Learning from a nanobody against a DUF6894 domain protein, one substitution at a time

The target is a DUF6894 domain-containing protein from the bacterium Bradyrhizobium; the sequence shown may be a single domain of it. The binder is a nanobody, a single antibody domain that reaches its target mainly through three loops, CDR1, CDR2 and CDR3. Residues are numbered sequentially along each chain as shown.

Target sequence: MPKYFFDHHSNTSIEIDDDGIDLPDVDAARRLALEALGQSVLDGAPRSLMGRLAIEVRDPHGPILRASATVVLEEL

Starting nanobody: DVQLVESGGGLVQPGGSLRLSCAASESLANFFIMAWYRQGPGEQRELVAVISLGGIQIYADSVKGRFTISRDNAKNMVYLLMSNLRPEDTAVYYCNRGNKDPWGQGTQVTVSS

In silico complex, binder last:
Amino acid sequence: MPKYFFDHHSNTSIEIDDDGIDLPDVDAARRLALEALGQSVLDGAPRSLMGRLAIEVRDPHGPILRASATVVLEEL
Amino acid sequence: DVQLVESGGGLVQPGGSLRLSCAASESLANFFIMAWYRQGPGEQRELVAVISLGGIQIYADSVKGRFTISRDNAKNMVYLLMSNLRPEDTAVYYCNRGNKDPWGQGTQVTVSS
Repeated sequence: MPKYFFDHHSNTSIEIDDDGIDLPDVDAARRLALEALGQSVLDGAPRSLMGRLAIEVRDPHGPILRASATVVLEEL
Repeated sequence: DVQLVESGGGLVQPGGSLRLSCAASESLANFFIMAWYRQGPGEQRELVAVISLGGIQIYADSVKGRFTISRDNAKNMVYLLMSNLRPEDTAVYYCNRGNKDPWGQGTQVTVSS
């Protein structure tokens, strides 16, 4: 079962996943990456974390996909 | 540190069912995923199932269609419902937050022919 690593990127930090998790395929990794991105937005809200957020998925051979979002707050 | 306590294992006949439970000492909402692993005699520990905070369920091919992972965040519990058990499912089963220390003691499942 392939191992996948989920690195968390923001404007303020990069959190490297040194442990990884075994998943049956890249579709599983994609689904978890998209949820992890949403969770990063939620986790950042109390600290007013803005700008680019991303989850970069790696396998043992290197990066394979990147899920990203940009958080913008506009005063109207 | 989170403490994880697995239970619900036992001896069953092939084709039988068991429900495993995992009690966590702190809120499961603190963890991106929870998972079940198993380790058979002389084998490496292998992933069985994953459940995310959002309810995405991911299964190893060997258990797909037979096992169901679930979580109850209010009770800090993770479950594994195992159906149509086979002798090759015999193992010590562990819950974990994604192959990270600490590990619990596990719960033994034995499927006898």

The structures and the effects on binding are all computed, not measured: each call rests on how a structure prediction model judged the interface.

In the starting model, CDR2 lies against a target helix. Binder I58 packs against target L23, P24, A28 and L32, while I56 touches R31 and E35. Target E35 also receives hydrogen bonds from binder S52 and from the backbones of L53 and G54. CDR1 adds F32, which rests on L32, E35 and A36, and I33, which meets I21. V50 also touches I21, framework residue L47 covers M1 and D22, and K100 in CDR3 lies against D19. This design is the first reference. Each variant is compared with the reference current at that point, and replaces it only if it is predicted to bind better.

1. Tell me whether V50->Y leaves the binder binding the target better or worse than the reference.
Result: Worse, and by a large margin, in the model's prediction. The starting design remains the reference. V50 sits in CDR2, where its small nonpolar side chain packs against target I21. With tyrosine there, the model no longer places the binder confidently, so there are no new contacts to interpret. A likely reason is size: tyrosine is much bulkier than valine and may not fit this close to the target.

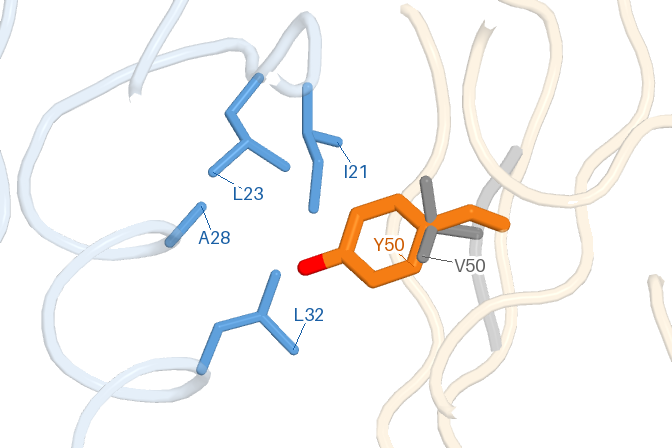
Close-up of V50->Y, with the old side chain in gray, the new one in orange and target residues I21, L23, A28 and L32 in blue. The close-ups each come from a single predicted structure, whose polar contacts are dashed; some don't hold up in repeat predictions, and the text doesn't count them.

2. After K100->P, how well does this binder bind?
Result: Probably about as well as before, so the reference does not change. K100 is in CDR3, beside target D19. Proline still touches D19, although I58, elsewhere in the binder, loses its contact with L23. Lysine's positive charge could in principle favor the negative D19, but losing it costs little here, which suggests that the attraction adds little in this pose.

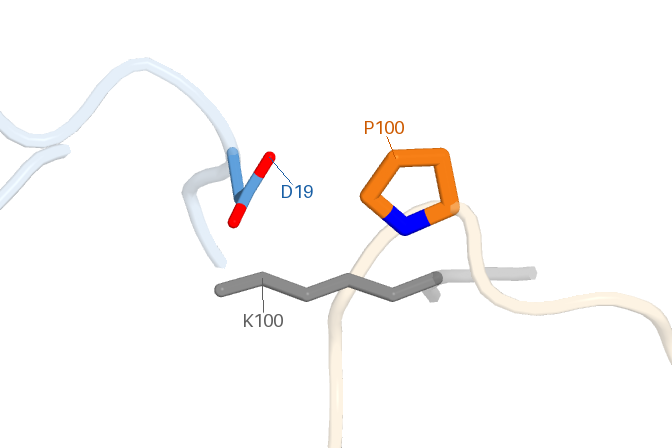
Close-up of K100->P beside target residue D19, with the old binder laid onto the new pose.

3. Should Q57->D be avoided?
Result: Not necessarily; the substitution is predicted to be neutral, and the reference stays in place. Q57 belongs to CDR2 but sits at the margin of the interface, only just within reach of target R31. Aspartate is no closer. Its negative charge might seem a good match for arginine, but at this distance it probably has little to act on.

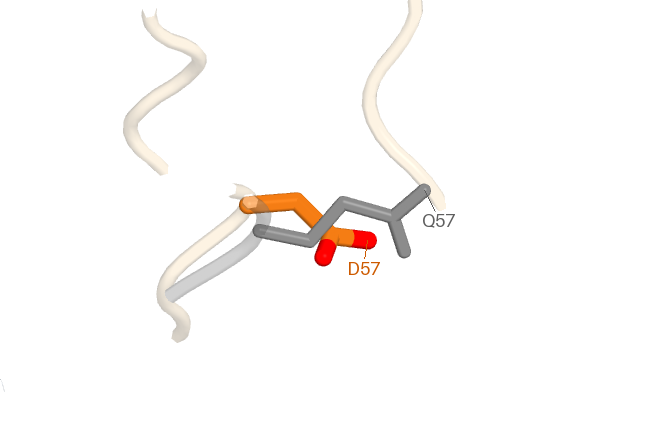
Close-up of Q57->D, where no target residue is close enough to be drawn.

4. Does Y59->F render the binder less effective at binding the target?
Result: No; it is predicted to be equally effective, and the reference is kept. Y59, near the end of CDR2, makes only marginal contact with target P24, and phenylalanine does the same. The two side chains differ by one hydroxyl group, which forms no listed bond to the target, so its removal plausibly goes unnoticed.

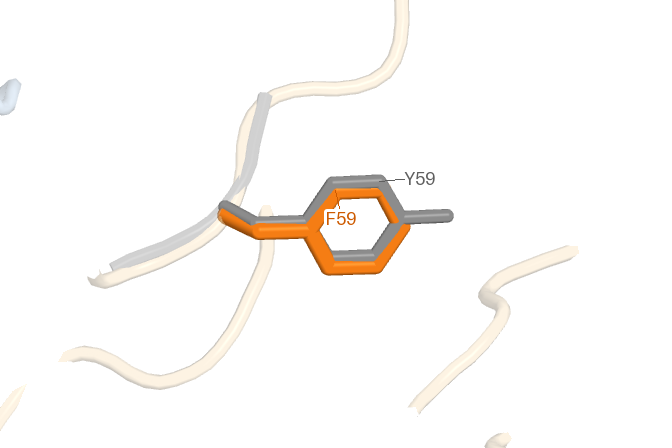
Close-up of Y59->F, where no target residue is close enough to be drawn.

5. What does I58->N do to binding?
Result: It is predicted to weaken binding severely, so the reference stands. I58 is the CDR2 residue set among target L23, P24, A28 and L32, a largely nonpolar patch. With asparagine, the confident placement at this site is lost. The likely reason is polarity: asparagine offers a polar group where the surroundings favor a greasy one.

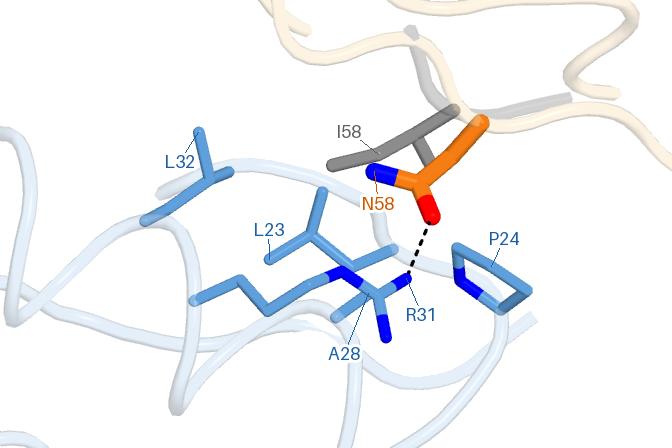
Close-up of I58->N with target residues L23, P24, A28, R31 and L32.

6. Is G54->R/I56->Q an upgrade over the reference for binding?
Result: Yes, it is a predicted upgrade, and this double variant becomes the new reference. Both positions are in CDR2, facing the target helix. R54 keeps the backbone hydrogen bond that G54 made to target E35 and adds side-chain contact with the same residue. I56 had packed against R31 and E35; Q56 instead hydrogen-bonds to the backbone of R31 and to E35. Polar side chains plausibly suit this charged stretch better, but the two substitutions arrive together, so this result cannot divide the credit.

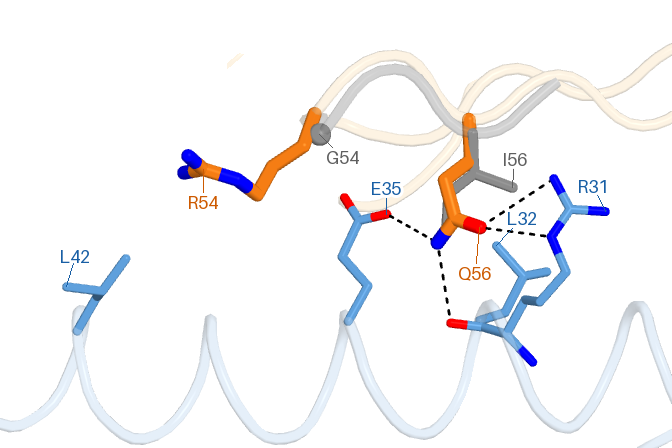
Close-up of G54->R/I56->Q with target residues R31, L32, E35 and L42.

7. Tell me whether I58->F leaves the binder binding the target better or worse than the reference.
Result: Better, according to the prediction, and F58 is carried forward in the new reference. The phenylalanine packs against target P24, A28 and R31, where isoleucine had touched P24, A28 and L32. Elsewhere, binder F32 gains contact with F6 and I21, and Y37 gains a hydrogen bond to D22, while K100 loses its packing on D19. The larger, aromatic side chain probably covers this patch more fully while staying nonpolar.

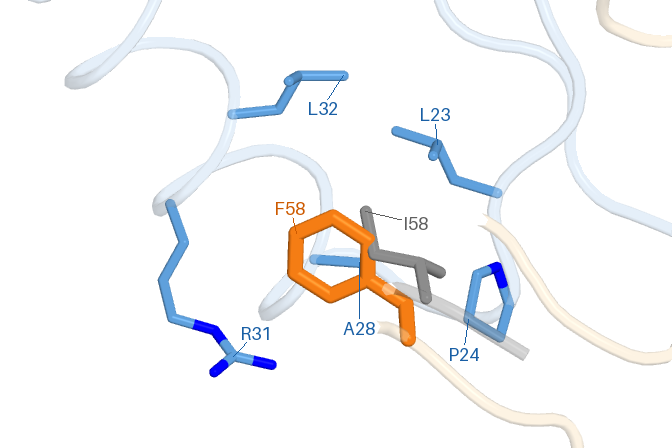
Close-up of I58->F with target residues L23, P24, A28, R31 and L32.

8. After R54->A, how well does this binder bind?
Result: Probably less well than before, so R54 stays in the reference. The listed contacts do not explain the drop: alanine keeps both the backbone hydrogen bond to target E35 and some packing against it. What goes is arginine's length and positive charge, and that charge is a plausible partner for the negative E35. Because this is a single substitution, it does show that arginine itself is predicted to help here.

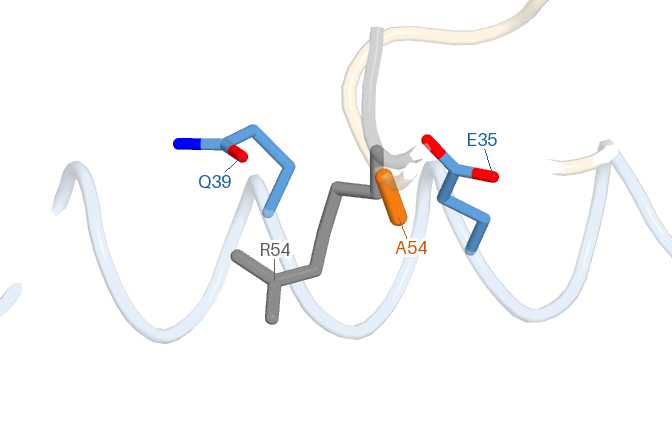
Close-up of R54->A with target residues E35 and Q39.

9. Should R54->G/F58->I be avoided?
Result: Yes, binding is predicted to drop, and the reference is unchanged. This variant restores two of the starting residues while keeping Q56. G54 retains only its backbone hydrogen bond to target E35, and I58 trades contact with R31 for contact with L32. F32 loses F6 and I21, and Y37 loses its bond to D22. There are gains too, including a hydrogen bond from Q56 to R31, but they do not compensate. The loss fits the smaller side chains at both positions, though this pair cannot say which matters more.

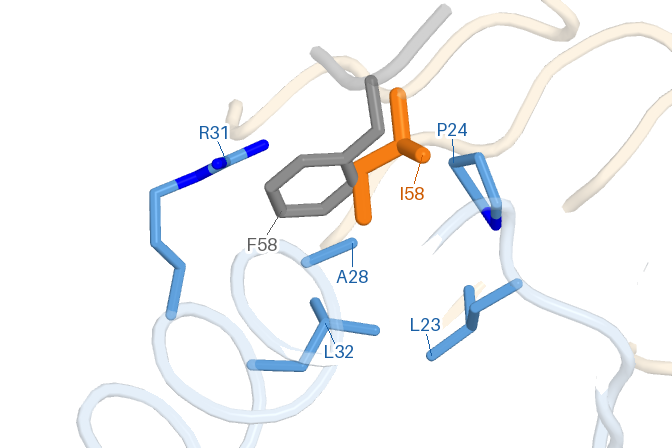
Close-up of F58->I, one of the two substitutions, with target residues L23, P24, A28, R31 and L32.

10. Does L53->V/N99->F render the binder less effective at binding the target?
Result: Yes, it is predicted to be less effective, and neither substitution is kept. In CDR2, V53 preserves the backbone hydrogen bond that L53 made to target E35. In CDR3, N99 had hydrogen-bonded to D22, whereas F99 only grazes that residue. K100 regains its contact with D19, without rescuing the variant. Losing a polar partner for D22 is a plausible cause, but with two changes made at once the blame remains unassigned.

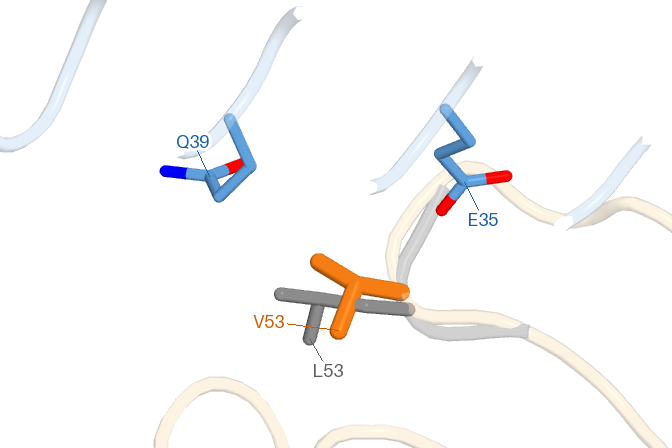
Close-up of L53->V, one of the two substitutions, with target residues E35 and Q39.

11. What does Q56->I do to binding?
Result: It is predicted to weaken binding greatly, so Q56 remains. The glutamine had hydrogen-bonded to the backbone of target R31 and to E35; isoleucine makes only slight contact with E35. Y37 also loses its hydrogen bond to D22, and both L47 and V50 lose contact with L23. An isoleucine side chain cannot form hydrogen bonds, which probably accounts for part of the drop. This residue was present in the starting design, so its cost may depend on the changes made around it.

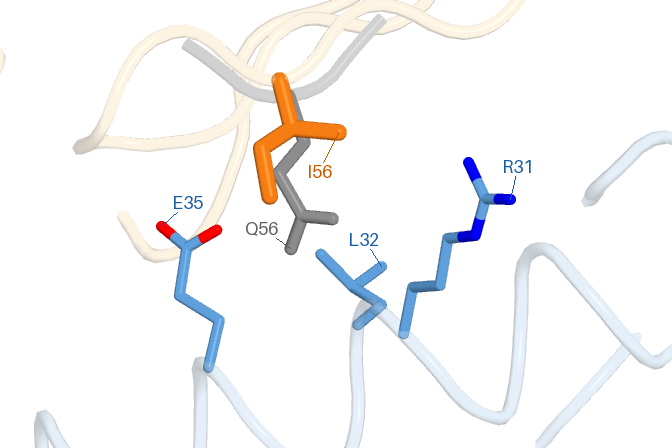
Close-up of Q56->I with target residues R31, L32 and E35.

12. Is F58->E an upgrade over the reference for binding?
Result: No, it is a large predicted downgrade, and F58 is retained. Glutamate still touches target P24 and A28 and even forms a salt bridge with R31. Yet Q56 loses its hydrogen bonds to the R31 backbone and to E35. A charged side chain is probably poorly suited to this mostly nonpolar patch, and one salt bridge does not make up for that.

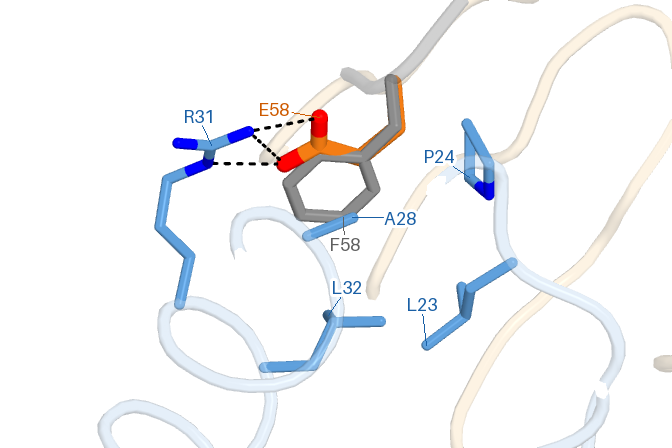
Close-up of F58->E with target residues L23, P24, A28, R31 and L32.

13. Tell me whether S52->G leaves the binder binding the target better or worse than the reference.
Result: Much worse, by the model's reckoning, and the reference holds. S52 is a CDR2 residue that hydrogen-bonds to target E35. With glycine, the model has no trustworthy placement to offer. Glycine has no side chain with which to make that bond, which is the simplest likely reason.

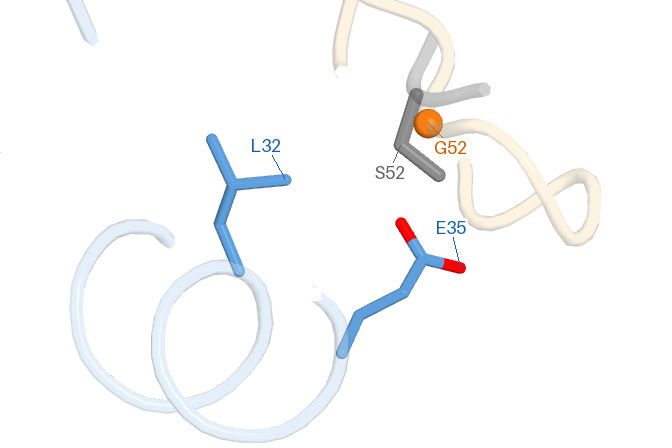
Close-up of S52->G with target residues L32 and E35.

14. After S52->D/L53->I, how well does this binder bind?
Result: Probably far less well than before, so both original residues stay. In the reference, S52 hydrogen-bonds to target E35, and so does the backbone of L53. Neither contact can be read in the variant, whose position on the target is uncertain. Aspartate would bring a negative charge towards the negative E35, a plausible source of repulsion, but the accompanying L53 change prevents a firm assignment.

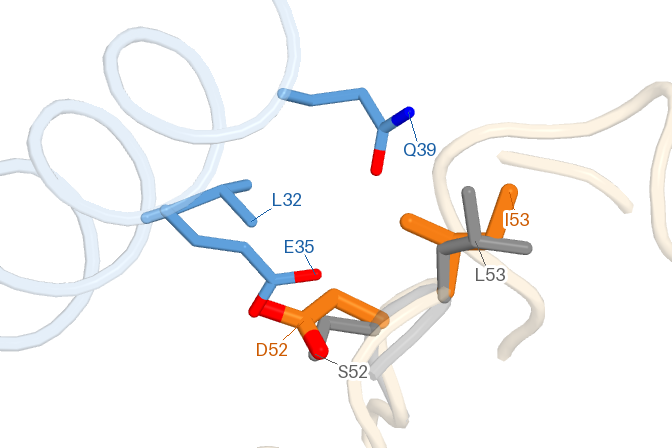
Close-up of S52->D/L53->I with target residues L32, E35 and Q39, the variant laid onto the earlier design's pose.

15. Should F58->P be avoided?
Result: Yes, binding is predicted to drop sharply, and the reference keeps its phenylalanine. Proline maintains contact with target P24 and A28 but loses R31. It is nonpolar, so polarity is not the problem; more likely, it is too small to replace the broad aromatic ring.

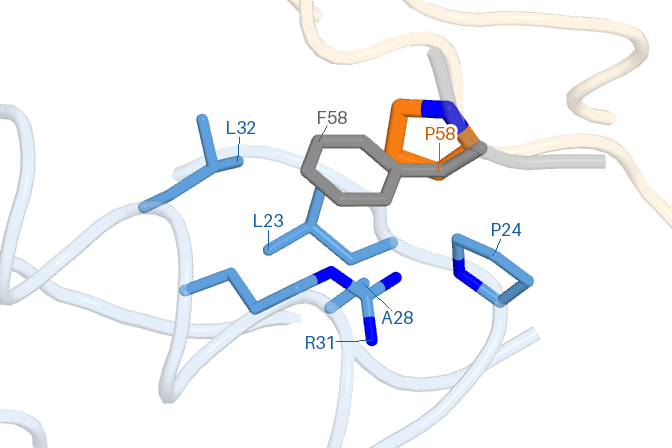
Close-up of F58->P with target residues L23, P24, A28, R31 and L32.

16. Does K100->N render the binder less effective at binding the target?
Result: No, it is predicted to be more effective, and N100 enters the new reference. K100 had only brushed target D19, G20 and I21. N100 hydrogen-bonds to K3 and to the backbone of G20. Its neighbors gain as well: the backbones of G98 and D22 hydrogen-bond to each other, and N99 adds a backbone hydrogen bond to K3 and packs against it. Asparagine is polar but uncharged, so it can plausibly bond near K3 without placing a second positive charge there.

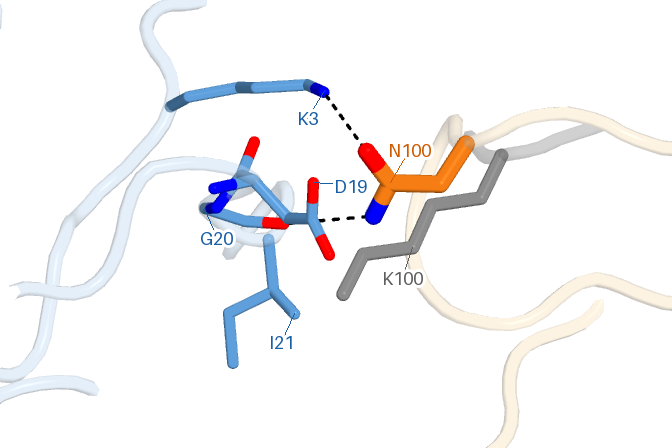
Close-up of K100->N with target residues K3, D19, G20 and I21.

17. What does S52->R do to binding?
Result: It is predicted to weaken binding severely, so S52 is kept. Serine's hydrogen bond to target E35 is not recovered in any confident placement. Opposite charge alone would make arginine look attractive beside E35, so its much greater size is the likelier difficulty.

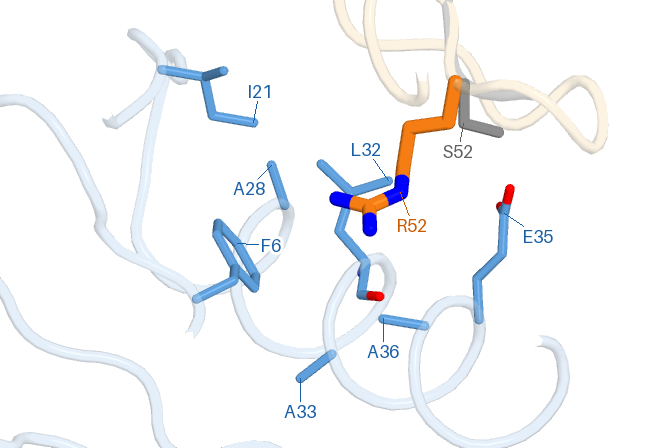
Close-up of S52->R with target residues F6, I21, A28, L32, A33, E35 and A36, the variant laid onto the earlier design's pose.

The best design overall is therefore the last reference, which combines G54->R, I56->Q, I58->F and K100->N. It is predicted to bind far better than the starting nanobody, though whether it binds in reality is unknown.

Final nanobody: DVQLVESGGGLVQPGGSLRLSCAASESLANFFIMAWYRQGPGEQRELVAVISLRGQQFYADSVKGRFTISRDNAKNMVYLLMSNLRPEDTAVYYCNRGNNDPWGQGTQVTVSS

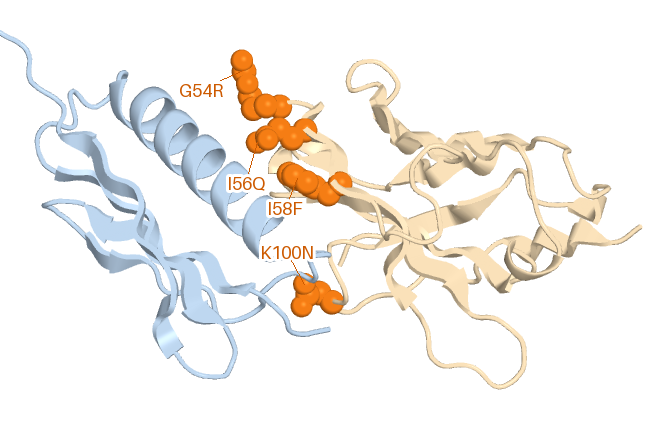
The whole final complex, with the target in pale blue, the binder in pale orange and the side chains that differ from the start as orange spheres.

What does this target want from a binder? The predictions favor a CDR2 that combines one large nonpolar contact with several polar ones. Position 58 carries the nonpolar part, against target P24, A28, R31 and L32. Phenylalanine is favored there over isoleucine, while asparagine, glutamate and proline all fare badly in the backgrounds tested. A salt bridge to R31 is no substitute for filling that patch.

Around target E35, the side chains need to be matched individually. Position 52 favors small, polar serine: glycine and arginine are each predicted to be very damaging, as is aspartate when paired with the L53 change. Position 54 favors arginine over alanine. Position 56 favors glutamine, which can bond to E35 and the R31 backbone, over isoleucine once the neighboring improvements are in place. At position 50, valine is strongly preferred to tyrosine, the only alternative tried.

In CDR3, asparagine at position 100 is favored beside K3 and G20, whereas lysine and proline perform about equally in the starting design. Keeping N99 near D22 looks sensible, but its only test came paired with a change at L53. Positions 57 and 59 barely reach the target, and the single substitution tried at each made little difference. F32, I33 and L47 also line the modelled interface, but none was varied, so their importance is inferred from contacts alone.

The broader lesson is to avoid polar or undersized residues in the nonpolar patch, and bulk where the fit is close. A plausible charge pairing is not enough by itself: it must also suit the space and the surroundings.